# Side-chain replacements in an antibody Fv modelled against the HrpB C-terminal domain

A surface that mixes charged side chains with exposed backbone and nonpolar patches poses a chemical problem: a binder must cover the nonpolar parts while compensating any polar groups it strips of water. The site considered here was such a surface, on a bacterial ATP-dependent RNA helicase HrpB C-terminal domain-containing protein. All structures and binding effects were computational predictions, presumably reasonable but never measured.

Target: MCEVLWGMLSYGQQQEVRSIAPSHITVPAGSEIRLEYRLGTEAPVLRVRLQECFGLADTPAVDRGRRPVLMELLSPGFKPVQLTSDLRSFWSGTYFEVRKELRRRYPKHSWPENPLEAEAVRGVQKRR

Starting Fv: VH: QVQLQESGPGLVAPSQSLSITCTVSGFSLTDYGVNWVRQPPGKGLEWLGMIDGEEIKYYNSALKSRLSISKDNSKSQVFLKMNSLHTDDTARYYCARLFTQNKAYWGQGTTLTVSS VL: DIVLTQSPASLSASVGETVTITCRASGNILLRFAWYQQKQGKSPQLLVYYAKYLADGVPSRFSGSGSGTQYSLKINSLQPEDFGSYYCQHDYFDSVTFGGGTKLEIK

The predicted pose of the binder on its target:
């Protein structure tokens, strides 16, 4: 059903739909992550590990940039850590509380004091 | 469809050990943690522990010395072991995928009776 | 070491009434907070996650609120199917703790 309806749209119409309700977002670590459009939330959910978002200052948005996604930030083991639609505020505050616990449980992963200047990674930190 | 199902011994003598298996379907154990929760008859819920996607293990601090959680990702199974059982350990034991998203999934639970 | 203090322990109410159940955390839990409903003989069911979002299939007469250390579940216009036990729960990084429960009974 959805594939049939999609195929009836012109290329320009398909691009307009993607600008309003994209299926995926690429995060700084390079992962293309499927957005989840849930009933009961105003915005789709981006479920992503926190270390894949280093360097990302602002919450990605849909609806042509007007609706920030709801970010479900995860540990390296995919355990939920925080839910936020305001990533900038998260980096300046809550991140530091979360960092204490993440460093203790995942000591081989990088948990920088300045996440906006850090390299986003999928795995453990590289040795220099 | 996400499902979890517990299987265990039903009746165990005091001082013995408990082994319960949680078999999951509809998701990968590398993508979601699984929790163990118990409920004594007529009482509230007590979290026992969890194992996450990277096999990091978390335990209720009061029971930590008696608990061991492990998993086999290829068999989609999570294991709970508890040593030195007391009659106070009589409860319904659940495995669950808790508090992560818009859904939580619980097994039906399996009853353990600790009695002589 | 975060303790959840849930109140009241029991509550009697009539169909159509509005009730509020509260849960106080002994420390800041960063909105990692949920509400569960359990009917007798059944497994618990998620009602609210991250303090305020309704789980799939939960009627809009349920609402959660709170931040920091104070959290509430409100049930507007009680229906017969709402009677049962309610538990708050936190998932602050190292552990999961449940409140002591609230048994909601028909008056």
């Amino acid at each position: 059903m959805c594939e049939v309806l999609w195929g009836m749209l012109s290329y320009g119409q398909q691009q307009e739909v993607r600008s309003i309700a994209p299926s995926h977002i690429t995060v700084p670590a390079g992962s293309e992550i499927r957005l989840e459009y849930r009933l009961g939330t105003e915005a789709p959910v981006l479920r992503v590990r926190l270390q894949e978002c280093f360097g990302l200052a602002d919450t990605p948005a849909v609806d042509r940039g007007r609706r920030p996604v709801l970010m479900e930030l995860l540990s390296p083991g995919f355990k939920p850590v925080q839910l936020t639609s305001d990533l900038r505020s998260f980096w300046s505050g809550t991140y530091f509380e979360v960092r204490k616990e993440l460093r203790r449980r995942y000591p081989k992963h990088s948990w920088p004091e300045n996440p906006l200047e850090a390299e986003a990674v999928r795995g453990v930190q590289k040795r220099r | 469809q996400v499902q979890l199902q517990e299987s265990g011994p039903g009746l165990v003598a005091p001082s013995q050990s408990l082994s319960i298996t949680c078999t999951v379907s509809g998701f990968s154990l590398t993508d979601y943690g699984v929790n163990w929760v118990r409920q004594p008859p007529g009482k509230g819920l007590e979290w026992l522990g969890m194992i996450d996607g990277e096999e990091i293990k978390y335990y209720n601090s009061a029971l930590k010395s008696r608990l061991s959680i492990s998993k086999d990702n290829s068999k989609s199974q999570v294991f709970l072991k508890m040593n030195s059982l007391h009659t106070d350990d009589t409860a319904r034991y659940y495995c669950a995928r808790l508090f992560t998203q818009n859904k939580a999934y619980w097994g039906q639970g399996t009853t353990l009776t600790v009695s002589s | 070491d975060i303790v959840l203090t849930q109140s009241p322990a029991s509550l009697s109410a009539s169909v159509g009434e509005t009730v509020t159940i509260t849960c106080r955390a002994s420390g800041n839990i960063l909105l990692r907070f949920a509400w569960y409903q359990q009917k007798q003989g059944k497994s618990p069911q998620l009602l609210v996650y991250y303090a305020k979002y309704l789980a799939d299939g939960v009627p809009s007469r349920f609402s959660g609120s709170g931040s920091g250390t104070q959290y509430s579940l409100k049930i507007n216009s009680l229906q017969p199917e709402d009677f049962g036990s309610y538990y708050c729960q936190h998932d602050y990084f190292d552990s999961v703790t449940f409140g002591g429960g609230t048994k909601l009974e028909i008056k």

Numbering is sequential along each chain. Binder residues are marked HC (heavy chain) or LC (light chain), and unmarked residues belong to the target. Each mutant was built on, and compared with, the baseline, meaning the best design up to that point.

## The Gly77–Leu83 segment and Tyr106

Mutant 1 was HC D52H/Y58G, in CDR-H2. HC Asp52 had lain against Gly77 and HC Tyr58 against Lys79 and Arg105, and both had hydrogen-bonded to Tyr106. The predicted verdict was weaker binding. No reliable complex emerged, perhaps because both partners of Tyr106 were changed at once.

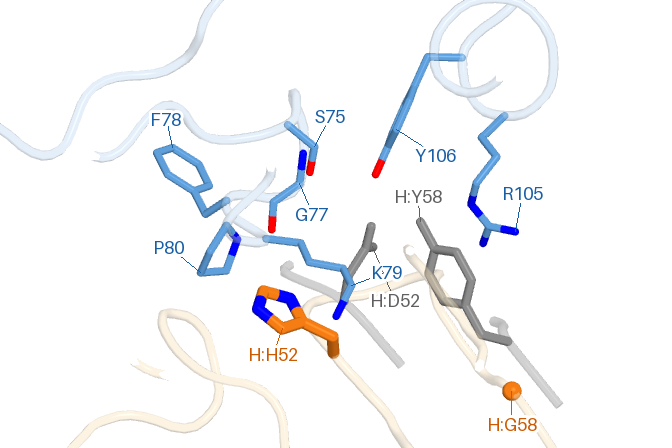
HC D52H/Y58G near Gly77, Lys79, Arg105 and Tyr106, with old side chains gray, new ones orange and target residues blue. Dashes in these pictures mark polar contacts in a single prediction; only those that persist from model to model count as bonds in the text.

Mutant 2 combined HC T30S with LC Y50Q. HC Thr30 had grazed Phe78, and LC Tyr50 had rested on Leu83. The model suggested much lower affinity and gave no dependable pose. A flexible amide may cover leucine poorly, although the two replacements were not separated.

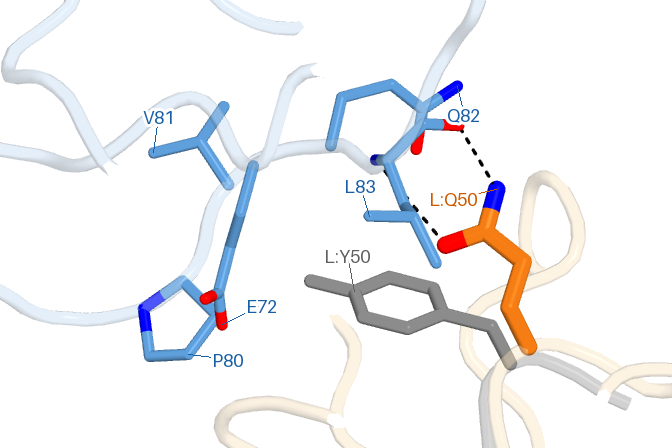
LC Y50Q near Pro80, Gln82 and Leu83.

Mutant 3 paired HC D52W, at the Gly77/Tyr106 contact, with LC F93E. LC Phe93 had touched Glu101 and made a backbone hydrogen bond to Lys79. Predicted affinity fell sharply, and the orientation was uncertain. Tryptophan could have crowded Gly77, or the new carboxylate could have repelled Glu101.

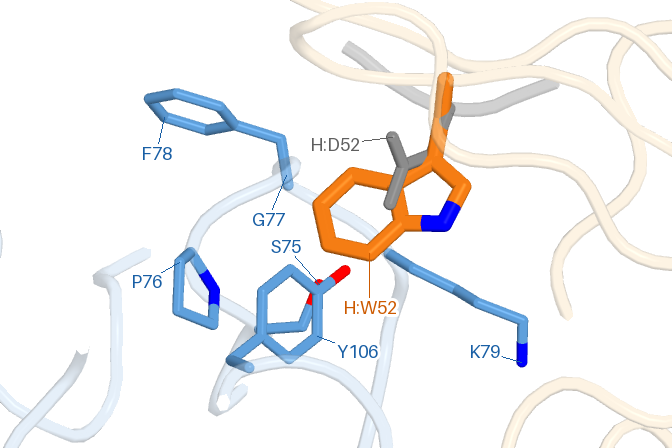
HC D52W near Gly77 and Tyr106, superimposed on the earlier design's pose.

Mutant 4, LC Y50F, removed only the hydroxyl from the CDR-L2 ring on Leu83. With it in place, the binder was predicted to outperform the baseline, and it was carried forward. The ring now met Pro80 and Gln82 as well, and LC Asp91 gained a backbone hydrogen bond to Lys79. Without a hydroxyl to solvate, the ring probably settled more easily onto this largely nonpolar patch.

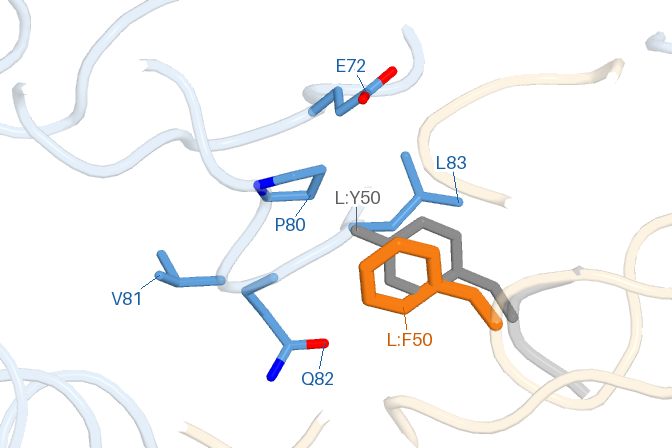
LC Y50F near Pro80, Gln82 and Leu83.

Mutant 5, HC D52V/LC F50S, altered the Tyr106 partner and the ring spanning Pro80, Gln82 and Leu83. The target was expected to find it a far looser partner. No credible arrangement was found, plausibly because valine's side chain cannot hydrogen-bond and serine covers little surface.

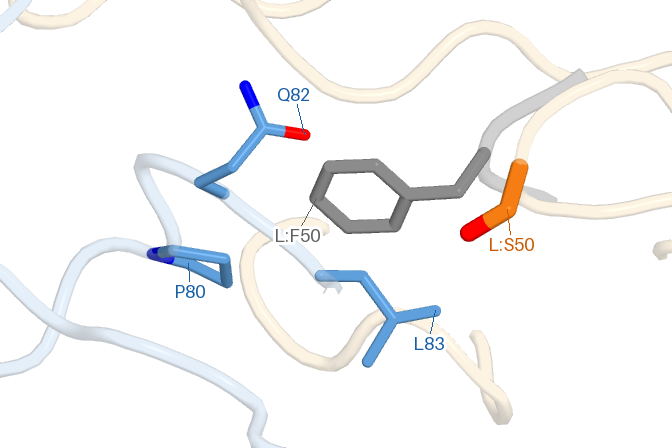
LC F50S near Pro80, Gln82 and Leu83, superimposed on the earlier design's pose.

Mutant 6, LC R32P/F50L, replaced the same ring and a CDR-L1 arginine. LC Arg32, though close to the like-charged Lys79, had contacted Val81, hydrogen-bonded to its backbone and formed a salt bridge with Glu101. Binding was predicted to worsen. LC Pro32 met Pro80, LC Leu50 held no stable contact, and Arg38 switched from HC Asn102 to LC Tyr53. Losing contacts at both positions may have let the Fv shift.

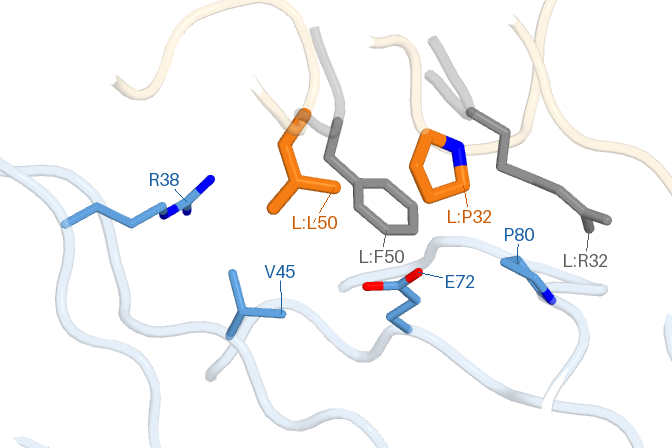
LC R32P/F50L near Arg38, Glu72 and Pro80, with the old binder superimposed on the new pose.

## The Gly77 loop and the Glu101–Arg105 helix

Mutant 7 was HC G53R/Y58T. HC Gly53 had shared a main-chain hydrogen bond with Gly77, while HC Tyr58 leaned on Arg105. The model indicated a large loss of affinity and left the pose unresolved. Arginine may not have fitted where the backbones met, and threonine may have fallen short of Arg105.

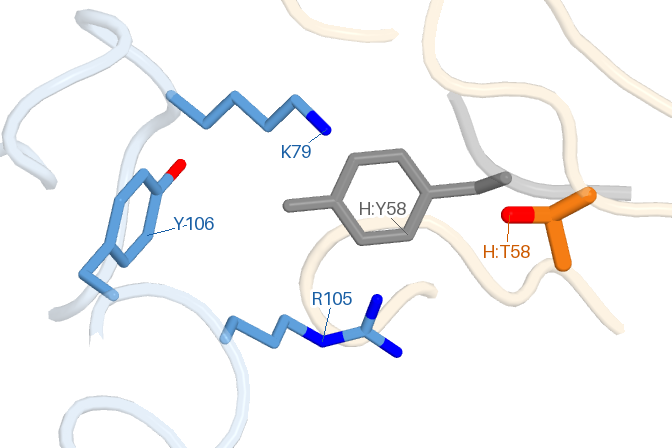
HC Y58T near Lys79, Arg105 and Tyr106.

Mutant 8, HC D52M/T100S, changed the aspartate bonded to Tyr106 and a CDR-H3 threonine that only brushed Glu72. Computed affinity dropped steeply, with no trustworthy complex. Losing the carboxylate seemed the likelier cause, though it was not tested alone.

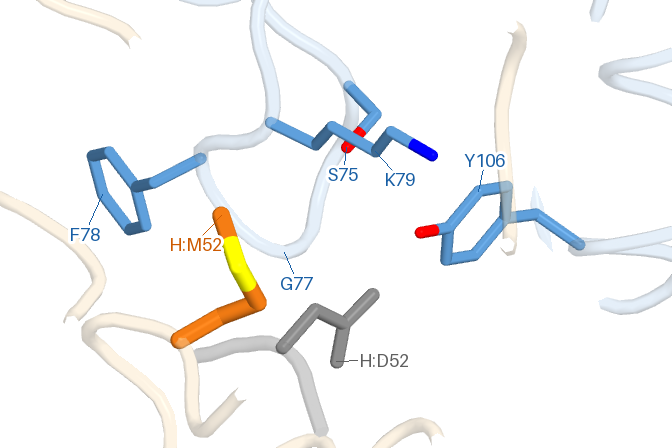
HC D52M near Gly77 and Tyr106.

Mutant 9, LC F50R/F93V, replaced the rings on Pro80–Leu83 and Glu101. This binder was predicted to fall far below the baseline, and its placement was unclear. A charge on the nonpolar patch could have been costly, as could a branched side chain at LC position 93.

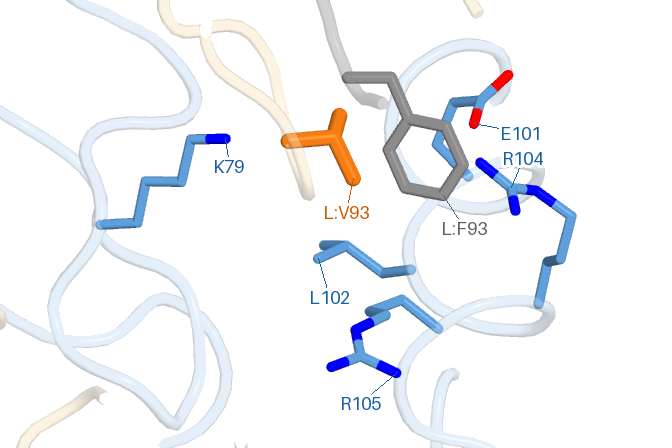
LC F93V near Lys79, Glu101 and Leu102.

Mutant 10, HC G53Q, changed only the glycine bonded to the Gly77 backbone. It was expected to make a much weaker partner for the target, and no convincing pose remained. Together with mutant 7, this suggested that the close approach needed glycine's small size or backbone freedom.

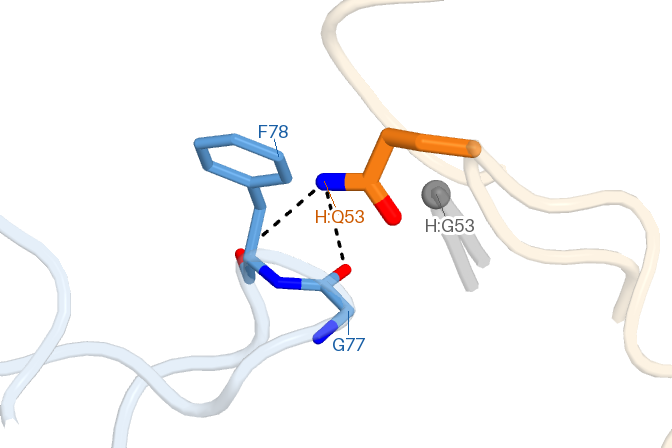
HC G53Q near Gly77 and Phe78.

## Around Lys79 and Arg105

Mutant 11 was LC F50L/D91E. LC Phe50 had covered Pro80, Gln82 and Leu83, and LC Asp91 had made a backbone hydrogen bond to Lys79. Predicted binding deteriorated greatly. LC Leu50 reached only Leu83. LC Glu91 formed a salt bridge with Lys79, but the backbone bond disappeared, as did the packing of LC Arg32 on Val81. The ion pair apparently could not offset these losses.

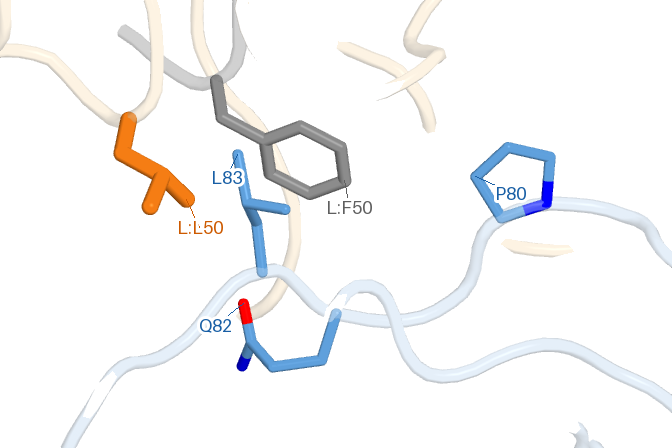
LC F50L near Pro80, Gln82 and Leu83.

Mutant 12, HC Y58H/LC F93G, replaced the rings lying on Arg105 and Glu101, respectively. The model left affinity about where it was, and the baseline was retained. HC His58 still lay on Arg105, LC Gly93 kept the backbone bond to Lys79, and LC Tyr49 gained contact with Leu83. Histidine probably stood in as a flat ring, while the LC Phe93 side chain appeared dispensable here.

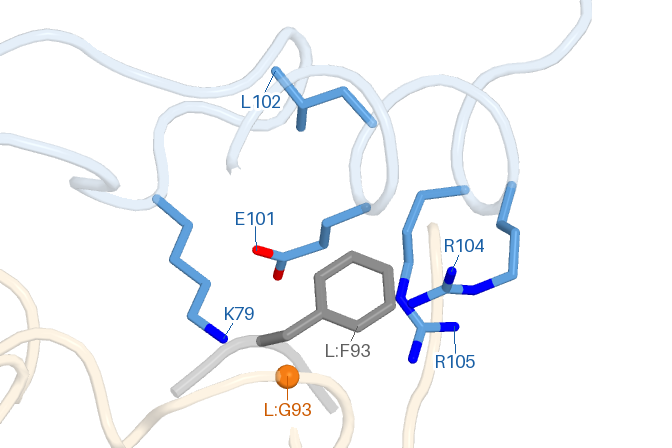
LC F93G near Lys79, Glu101 and Leu102.

Mutant 13, HC D52S/Y58L, altered the contacts with Gly77, Tyr106 and Arg105. Affinity was predicted to fall far below the baseline, and no reliable binding mode emerged. Serine may have been too short to reach Tyr106, or leucine a poor substitute for a ring.

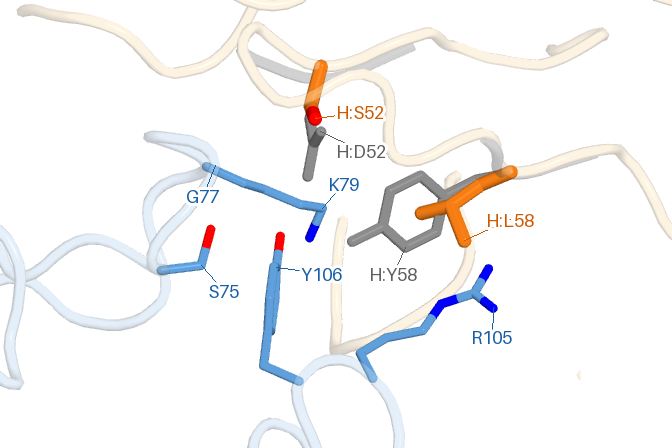
HC D52S/Y58L near Gly77, Arg105 and Tyr106, superimposed on the earlier design's pose.

## Around Glu72, Pro80 and Val81

Mutant 14 was HC T100Q/LC K52S. HC Thr100 had skimmed Glu72, and LC Lys52 had made no persistent contact. The binder surpassed the baseline in the prediction, and both replacements were kept. HC Gln100 only grazed Glu72 and Pro80, and LC Ser52 still held no stable contact, so the contacts did not explain the gain.

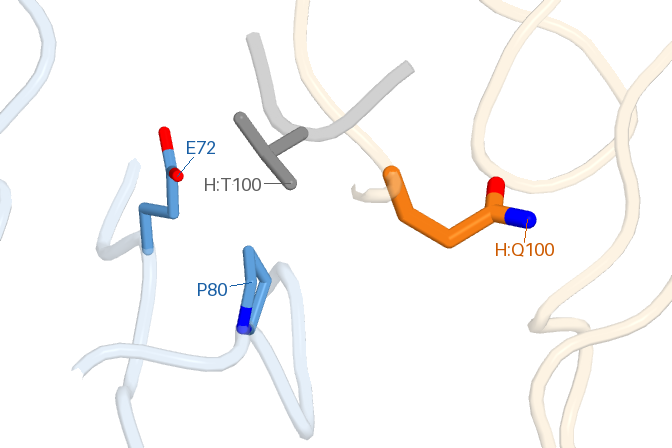
HC T100Q near Glu72 and Pro80.

Mutant 15 was HC I56V/LC R32K. HC Ile56 had rested on Tyr106, while LC Arg32 lay on Val81, near Lys79, and paired with Glu101. The target was expected to hold this variant far more loosely. HC Val56 still met Tyr106, and LC Lys32 still met Val81, hydrogen-bonding to its backbone, but the Glu101 salt bridge was lost. Despite new CDR-L3 contacts, HC Gln101 and LC Phe50 left Pro80, and HC Phe99 left Lys79. Two conservative changes may thus have loosened the central packing.

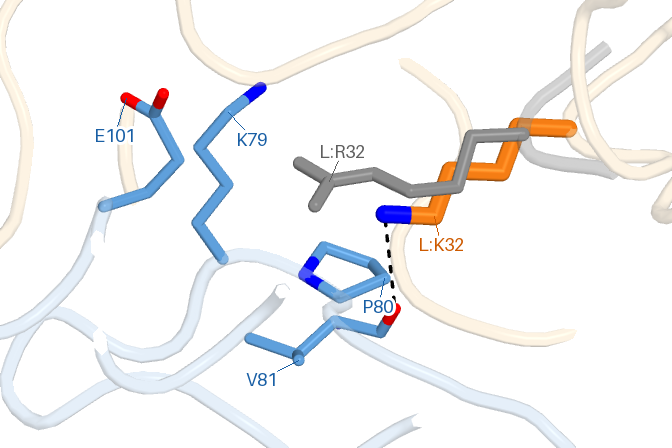
LC R32K near Lys79, Val81 and Glu101.

Mutant 16 was HC Y32D/Q101P. HC Tyr32 had lain against Arg47, while HC Gln101 had contacted Glu72 and Pro80 and hydrogen-bonded to Glu72. The predicted verdict was stronger binding, and both replacements were adopted. HC Asp32 lightly touched Gly77 and Phe78, and HC Pro101 kept the packing without the hydrogen bond. HC Phe99 gained contact with Phe78 and a backbone hydrogen bond to Arg47, and HC Met50 met Lys79. Proline may have stiffened CDR-H3, or removing the tyrosine may have made room for that loop.

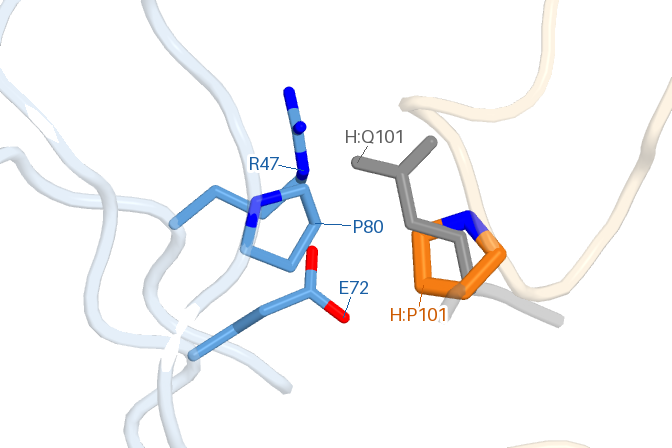
HC Q101P near Arg47, Glu72 and Pro80.

## The interface as a whole

The best design carried HC Y32D/T100Q/Q101P and LC Y50F/K52S. It had a confidently modelled interface and was predicted to bind far better than the starting Fv.

Final Fv: VH: QVQLQESGPGLVAPSQSLSITCTVSGFSLTDDGVNWVRQPPGKGLEWLGMIDGEEIKYYNSALKSRLSISKDNSKSQVFLKMNSLHTDDTARYYCARLFQPNKAYWGQGTTLTVSS VL: DIVLTQSPASLSASVGETVTITCRASGNILLRFAWYQQKQGKSPQLLVYFASYLADGVPSRFSGSGSGTQYSLKINSLQPEDFGSYYCQHDYFDSVTFGGGTKLEIK

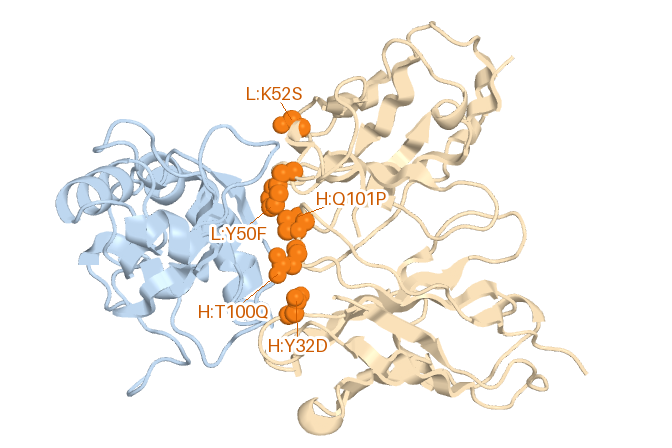
The final complex, with the target pale blue, the binder pale orange and side chains differing from the start as orange spheres.

The predictions favored a close fit along the Gly77–Leu83 segment, with glycine at HC 53 against Gly77 and phenylalanine at LC 50 over Pro80–Leu83. These were the only positions tested singly. Paired replacements supported aspartate at HC 52 for Tyr106, a flat ring at HC 58 for Arg105, and retention of HC Ile56, LC Arg32 and LC Asp91. They also favored HC Gln100 with LC Ser52, and HC Asp32 with HC Pro101. In the final model, HC Phe99 covered Phe78–Pro80, and the untested LC Asp94 formed salt bridges with Arg104 and Arg105.

The predictions argued against adding bulk at HC 53, losing the carboxylate at HC 52, or giving up the ring at LC 50 or HC 58, even for leucine.